# Side-chain replacements in a minibinder against a putative Novosphingobium transcriptional regulator

A lone tryptophan lay within the binding site of the target, a putative transcriptional regulator from an unclassified Novosphingobium. It belonged to a largely hydrophobic helical surface bordered by arginines. Every structure and binding effect described here was predicted by computation, and none was measured.

Target sequence: MGTYDQNMERHSNRHLMVGVTLRGLQLLTRELGLDLFSQPALEMLFHLYAKPDGPPCSLTGLTSVSSTSERNSQRIVHRMVKEAMVRTGPDDCDGRRTIVDLTDRGRQAIDRFLDDWATSAEVLALLDRNSTSRR

Starting 92-residue minibinder: SDIFDEFEKMLDDVEKNADKVSKKSFADKIRKFFKKFIKKFKKNGIFSFLGRLFKRLLVRRLESGVPIAKVVNNAKNILNAFRDLDEDLKKQ

Predicted complex (target, then binder):
Amino acid sequence: MGTYDQNMERHSNRHLMVGVTLRGLQLLTRELGLDLFSQPALEMLFHLYAKPDGPPCSLTGLTSVSSTSERNSQRIVHRMVKEAMVRTGPDDCDGRRTIVDLTDRGRQAIDRFLDDWATSAEVLALLDRNSTSRR
Amino acid sequence: SDIFDEFEKMLDDVEKNADKVSKKSFADKIRKFFKKFIKKFKKNGIFSFLGRLFKRLLVRRLESGVPIAKVVNNAKNILNAFRDLDEDLKKQ
């Protein structure tokens, strides 16, 4: 394995990762639309998606995983409610706490994204490529 | 020792001991690694995002019957791509 082969593999890895990322963004934009396509919205939506059997997620707990301010995160949650991606309600144990959960529509949108991304040509090309320098 | 080297060592150990490692045990190791990976790259939106997606993908492939050796190869390709991208970003 020469330095040229390693440099070509590195450039190929970069292009593959760009392709995987761009396809993911395209598929997410299709499911969420431009109004909900942001890093904080995705962080909160995926947090809810990953914990279907966990304890109920409070609004404060959800916004704490967000990469933006608490105020902006709460605005995003309000938009997600308006778009029927999540729902809110009072905590049974503490009526002053707000619980946030994915709707069936929200979960199905994320399911469609994940399934389409995992079978995309871009992801499959990364998974099945041959590496000459790391064997 | 960086996080990529840790993952590669785990994958090598699974590959060498494939007859002693169950699919459930390998899936648990993948989950443990990506929990650590996502925490380390929490402020890198692309890495944490792709980390969550590839974790789910690898676990689902194991659960759907893909042989351990093939999932090891899939994971090594993902690892090398993350490592190369991380190195490129650090040069900026």

Initially, L53, F54 and L57 of binder helix 3 lay against that tryptophan, W117, while helix 4 reached target M17, L127 and several polar residues. Each design applied script-chosen replacements to the running best binder and was compared with it.

## 1. K9D/F49W/R56F

Predicted affinity increased with K9D/F49W/R56F. In helix 3, R56 had touched only target L114, whereas F56 also reached F46, Y49 and A50, a patch well suited to an uncharged ring. Binder W49 kept target F46 and exchanged L28 for L42, and binder R60 gained a salt bridge to target D111. Position 9 had no lasting contact before or after. F56 was a plausible contributor but was not tested alone. All three replacements were carried forward.

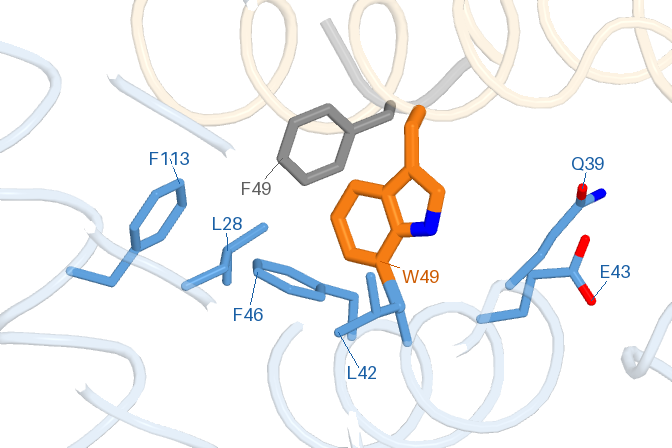
F49W near target L28, L42 and F46, with the old side chain in gray, the new one in orange and target residues in blue. Throughout, dashed lines are the polar contacts of just the one model drawn; only those that persist from model to model count as bonds in the text.

## 2. L57I/R61Q

L57I/R61Q was predicted to be deleterious. Both helix 3 residues had rested against target L127. I57 retained only target W117 and A118, Q61 scarcely reached L127, and binder N74 lost its hydrogen bond to the L127 backbone. Poorer coverage of this leucine may have outweighed new contacts elsewhere, and the running best was unchanged.

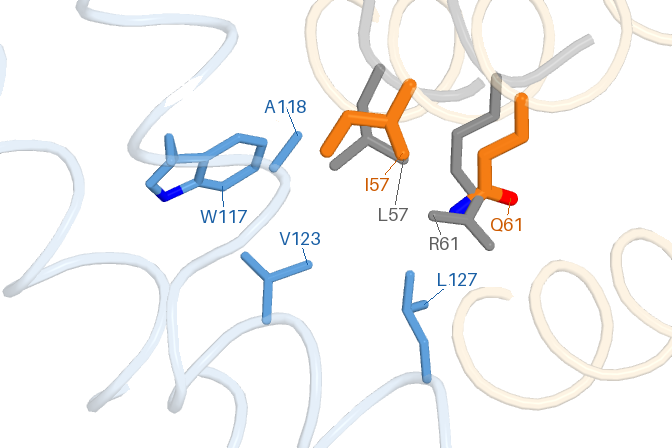
L57I and R61Q beside target W117, A118, V123 and L127.

## 3. R52Y/R61K

The predicted effect of R52Y/R61K was positive. R52 in helix 3 had made no persistent contact, but Y52 lay against target F46, adding an aromatic partner for that ring. Binder R60 also came against target L114. K61, like Q61 earlier, largely withdrew from target L127, suggesting that this particular contact was dispensable. Both replacements entered the running best.

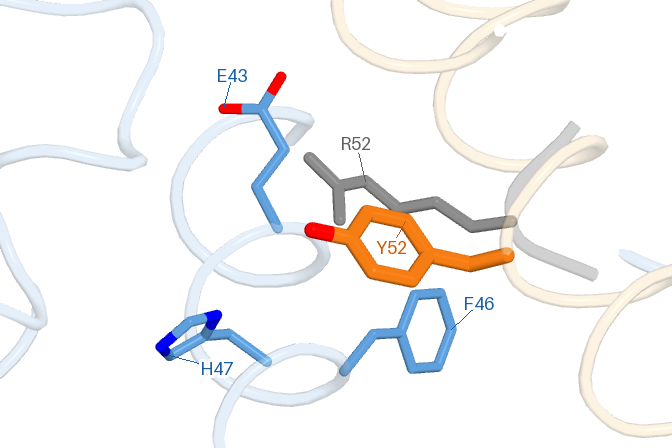
R52Y with target E43, F46 and H47.

## 4. E15V/K42I/F56W

E15V/K42I/F56W decreased predicted affinity. W56 kept target L114 and reached A118 but left F46, Y49 and A50, perhaps because the larger indole did not fit where the phenyl ring had. Binder R60 lost a hydrogen bond to target Y49. In a binder loop, I42 lacked the backbone hydrogen bond that K42 had made to target Q39, while position 15 stayed out of contact. The design was discarded.

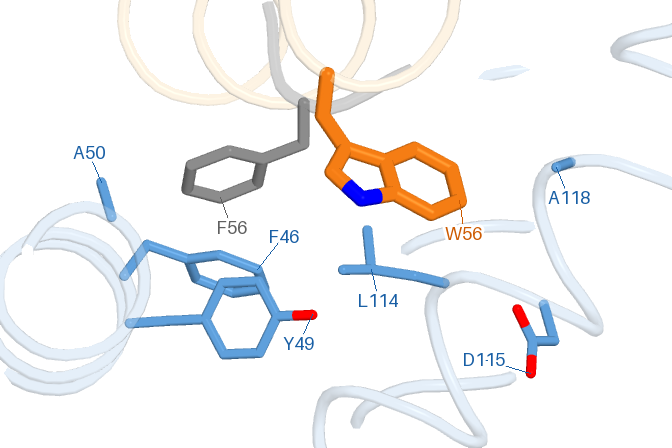
F56W among target F46, Y49, A50, L114 and A118.

## 5. K76D/R83K

K76D/R83K was predicted to be severely damaging, and the binder could no longer be placed reliably on the target. In helix 4, K76 had lacked a stable target partner and R83 had only grazed target R134, so the earlier contacts did not explain an effect this large. Neither replacement was kept.

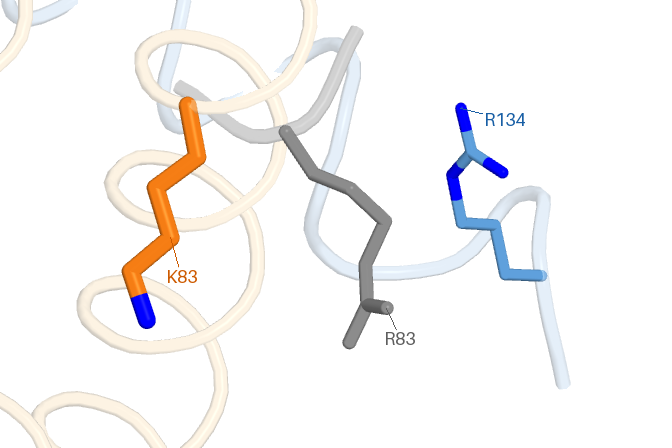
R83K next to target R134.

## 6. N77E/L85M

Predicted affinity decreased sharply with N77E/L85M. N77 in helix 4 had formed hydrogen bonds to target S131 and the backbone of L127 and R129. The longer, charged E77 made a different network, including a salt bridge to target R129, while binder N74 lost its hydrogen bond to target L127 and binder D84 its salt bridge to target R134. M85 touched target M17 as L85 had. The short amide, which can both donate and accept hydrogen bonds, may have suited this backbone better. The running best stood.

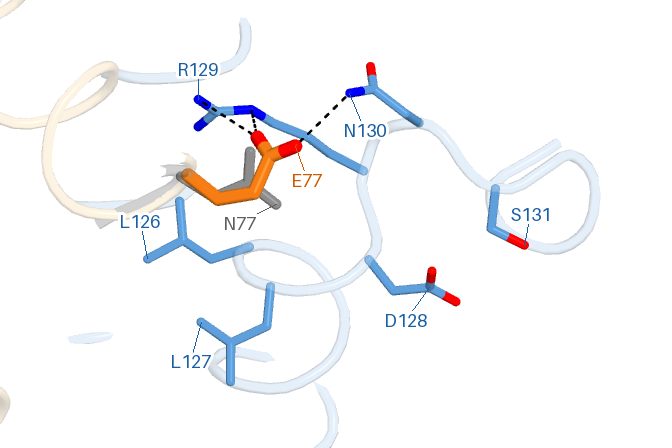
N77E along the target segment from L126 to S131.

## 7. W49F/N74Q

W49F/N74Q was predicted to be beneficial. The restored F49 kept the contacts that W49 had by then made with target G24, L25, L28 and F46, and added L42, consistent with a smaller ring settling well between helices. In helix 4, Q74 stayed against target L127 but moved its hydrogen bond from that backbone to D128. Binder E8, K42 and L50 gained contacts with target R135, S67 and M17, respectively. The two contributions could not be separated, and both replacements were carried forward.

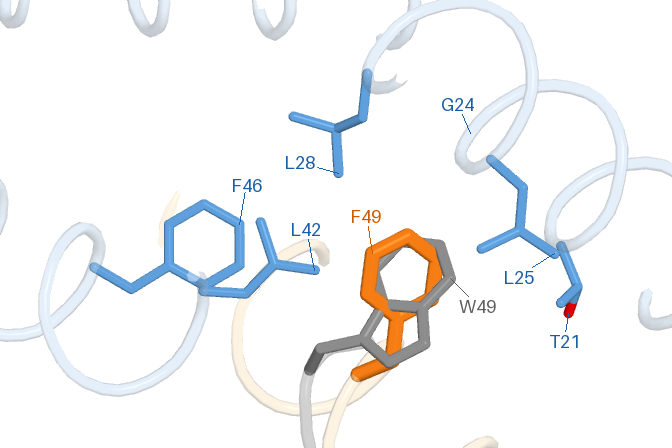
W49F surrounded by target G24, L25, L28, L42 and F46.

## 8. E8L/G45N

E8L/G45N was predicted to be neutral. L8 in helix 1 still touched target R135 but could not form the salt bridge. In helix 3, N45 lay against target Q39, which gained a hydrogen bond from binder S48 and lost the one from binder K42. Gains and losses may have cancelled, and the running best was retained.

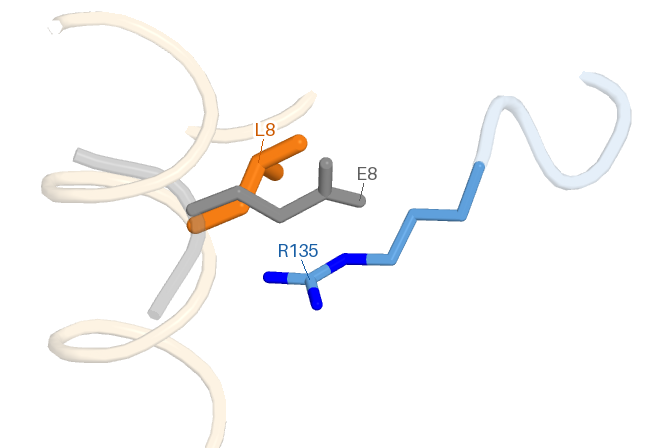
E8L beside target R135.

## 9. L57F/E87A

For L57F/E87A, the predicted effect was negative. F57 met the same target residues as L57, namely W117, A118 and L127, so its bulk brought no new partner. A87 removed a salt bridge from helix 4 to target R10, and binder E8 and D9 lost theirs to target R135. Either crowding or reduced charge pairing could have been responsible. The design was set aside.

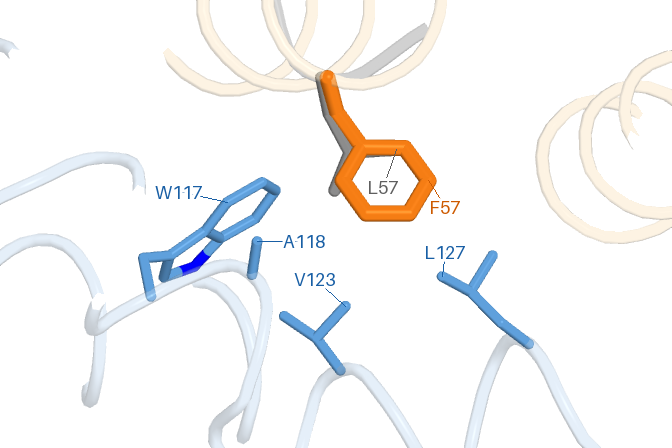
L57F facing target W117, A118, V123 and L127.

## 10. L50W/R60N/D88Y

Predicted affinity decreased with L50W/R60N/D88Y. R60 had extended from helix 3 to form salt bridges with target D111 and D115, a hydrogen bond with Y49 and a contact with L114. The short, neutral N60 maintained none of these. Y88 touched target R14 without the former salt bridge, while W50 stayed on target M17 and formed a hydrogen bond to T21. The lost charge pairs offered a likely explanation, and nothing was carried forward.

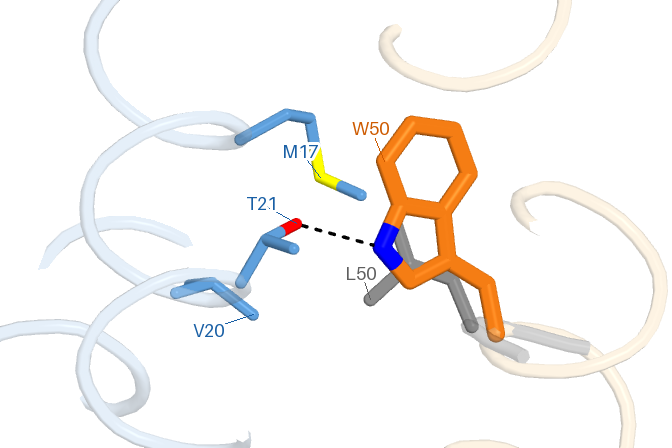
L50W with target M17, V20 and T21.

## 11. K42R/F56I

K42R/F56I was predicted to be damaging. R42 preserved the loop's backbone hydrogen bond to target Q39 and traded contact with S67 for a bond to the S66 backbone. The branched I56 kept target F46, Y49 and L114 but not A50, and binder R60 lost its bonds to target Y49 and D111. The phenyl ring may therefore have helped both to fill the patch and to position R60. The running best remained in place.

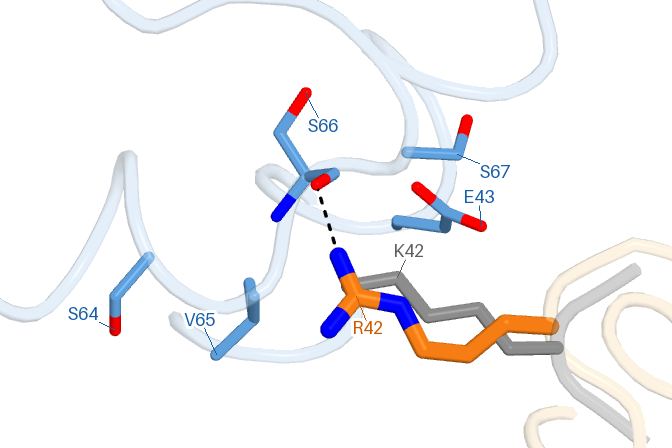
K42R near target E43, S66 and S67.

## 12. E8P/F56Y

A large decrease in predicted affinity followed E8P/F56Y. Y56 retained only target L114, possibly because its hydroxyl could not be accommodated near F46, Y49 and A50. P8 gave up the salt bridge to target R135 and, lacking a backbone amide hydrogen, may also have disturbed helix 1. Binder K42 lost its contacts with target Q39 and S67. Either replacement could have dominated, and both were dropped.

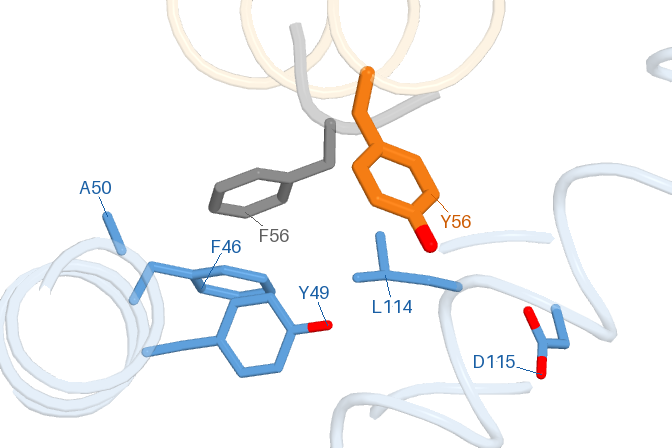
F56Y among target F46, Y49, A50 and L114.

## 13. D12E/E87D

D12E/E87D was predicted to be tolerated, with no clear change. The shorter D87 still paired with target R10. In helix 1, E12 lacked the salt bridge that D12 had made to target R135, and binder E8 lost its own, suggesting that these pairings at the target's terminus mattered little. The design was not adopted.

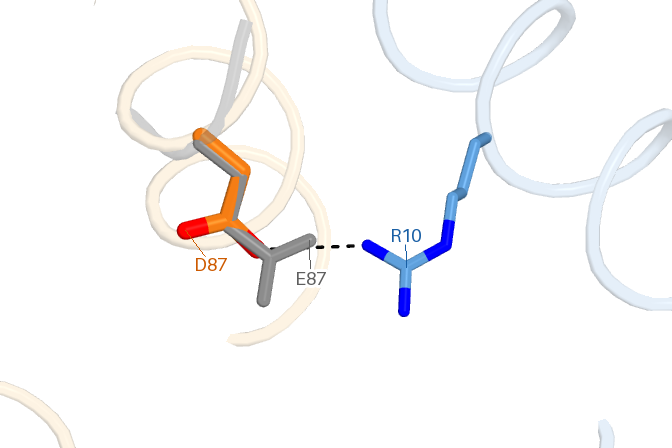
E87D opposite target R10.

## 14. E8T/D12E

Predicted affinity was essentially unchanged by E8T/D12E. T8 touched target R135 without a salt bridge, while E12 did form one this time. Together with design 8, this indicated that binder position 8 did not require a negative charge. The running best was kept.

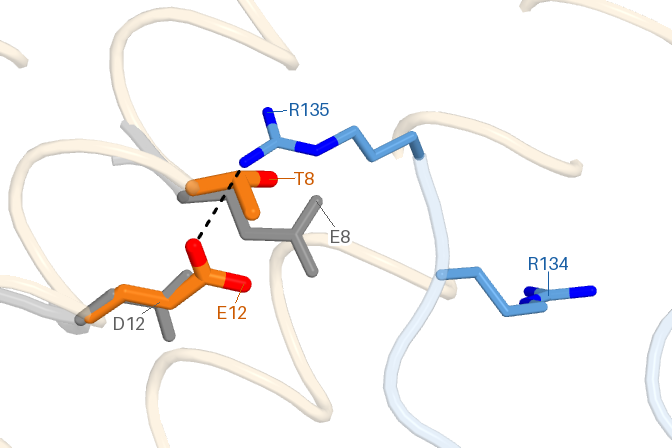
E8T and D12E with target R134 and R135.

## 15. K42R/D88A

The predicted effect of K42R/D88A was neutral. R42 kept the backbone hydrogen bond to target Q39 but left S67. A88 touched target R14 without pairing charges, and binder D84 lost its salt bridge to target R10. This tolerance pointed toward F56I as the liability in design 11, and away from the lost D88 charge in design 10. Neither replacement was retained.

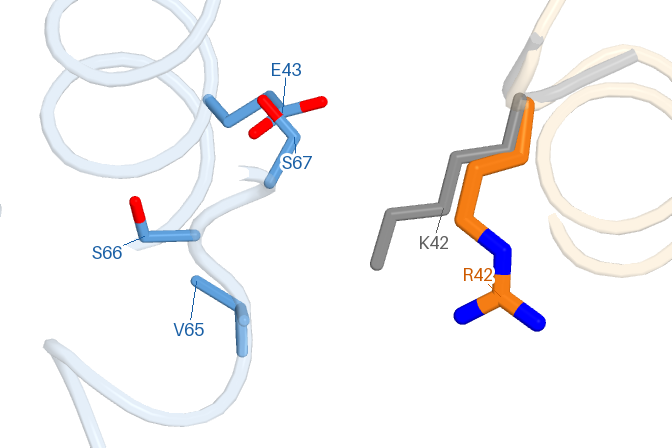
K42R alongside target E43, V65, S66 and S67.

## 16. K42F/L53V

K42F/L53V was predicted to be deleterious. F42 touched target S67 but lacked the backbone hydrogen bond to Q39. V53 still met target F46, F113 and W117, yet binder F49 lost target L42, and binder L50 lost target M17 and T21. A shorter, branched side chain at the centre of helix 3 may have altered how its neighbours sat, although the loop replacement could also have contributed. The running best did not change.

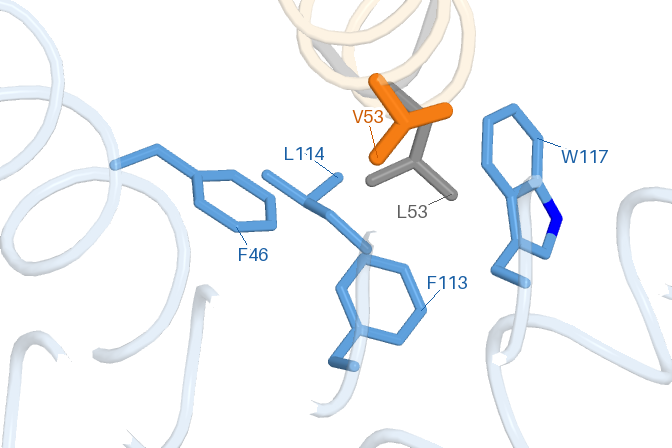
L53V against target F46, F113, L114 and W117.

## 17. E8K/Y52F/L85N

E8K/Y52F/L85N decreased predicted affinity. F52 added target L42 and E43 to its contact with F46, and N85 brought a polar amide against the hydrophobic target M17, which L85 had only brushed. K8 left target R135, and binder D9 and D12 lost their salt bridges to it. Charge repulsion or the cost of shielding an amide from water may have outweighed the added packing. The design was rejected.

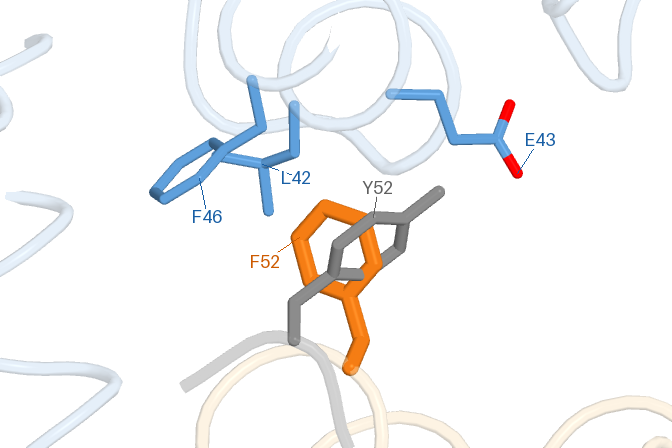
Y52F near target L42, E43 and F46.

## 18. K55R/F56L

K55R/F56L had a negative predicted effect. Position 55 in helix 3 made only glancing contact with either side chain. L56, like I56, held target F46, Y49 and L114 but missed A50, and binder R60 again lost its hydrogen bond to target Y49. The recurrence supported the inference that an aliphatic side chain could not stand in for the flat ring. Neither replacement was carried forward.

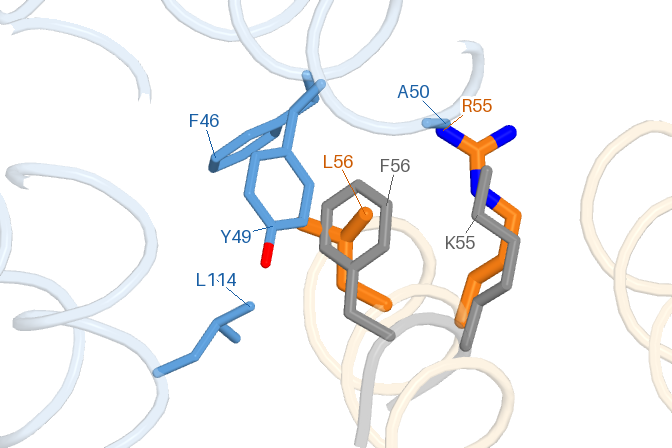
F56L and K55R with target F46, Y49, A50 and L114.

## 19. R60M/A81R

R60M/A81R was predicted to be strongly deleterious, and no reliable bound arrangement emerged, so only the earlier contacts could be interpreted. Methionine could not reproduce the polar bonds of R60 to target Y49, D111 and D115. In helix 4, A81 had sat against target N13 and M17, where an arginine probably had little room. The design was discarded.

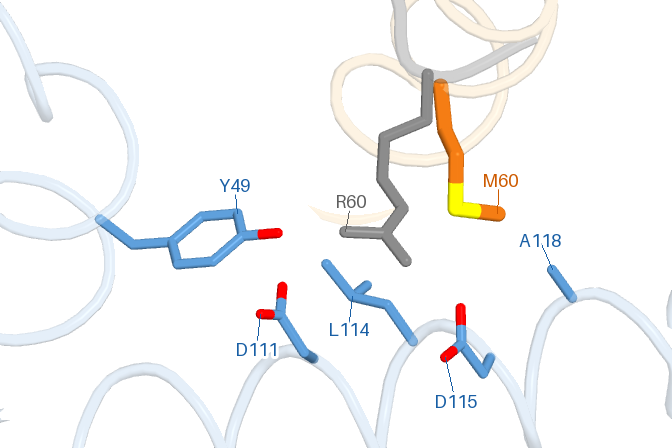
R60M, with the variant laid onto the earlier design's pose, near target Y49, D111, L114 and D115.

## Final design and target preferences

Design 7 was the best overall, with a confidently modelled interface and a large increase in predicted affinity over the start. It carried K9D/R52Y/R56F/R61K/N74Q, position 49 having returned to phenylalanine.

Final sequence: SDIFDEFEDMLDDVEKNADKVSKKSFADKIRKFFKKFIKKFKKNGIFSFLGYLFKFLLVRKLESGVPIAKVVNQAKNILNAFRDLDEDLKKQ

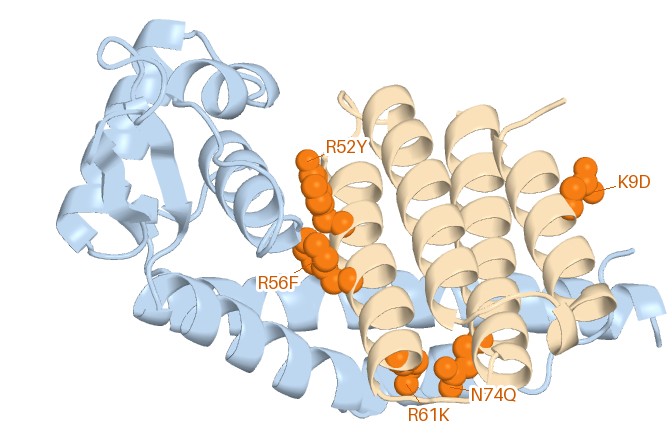
The final complex, with the target in pale blue, the binder in pale orange and side chains that differ from the start as orange spheres.

Because replacements were tested in groups, preferences at single positions remained inferences. The predictions favored a hydrophobic face on binder helix 3, with F49, Y52 and F56 around target F46, L50 on target M17 and T21, and L53, F54 and L57 around target W117. Phenylalanine at 56 was the best-supported choice, as designs with tryptophan, tyrosine, isoleucine or leucine there all had lower predicted affinity. Beside it, the long, positive R60 complemented target D111 and D115.

On helix 4, the predictions favored amides at 74 and 77 along the target stretch from L127 to S131, and a small residue at 81. Binder D84 paired with target R10 and R134, whereas outlying salt bridges from binder positions 8, 12 and 88 appeared expendable. The predictions disfavored designs that reshaped L53 or L57, removed R60, put a charge at 77 or 81, or placed proline or lysine at 8 or a hydrophobic residue at 42. They also weighed heavily against K76D/R83K, for reasons the contacts did not reveal.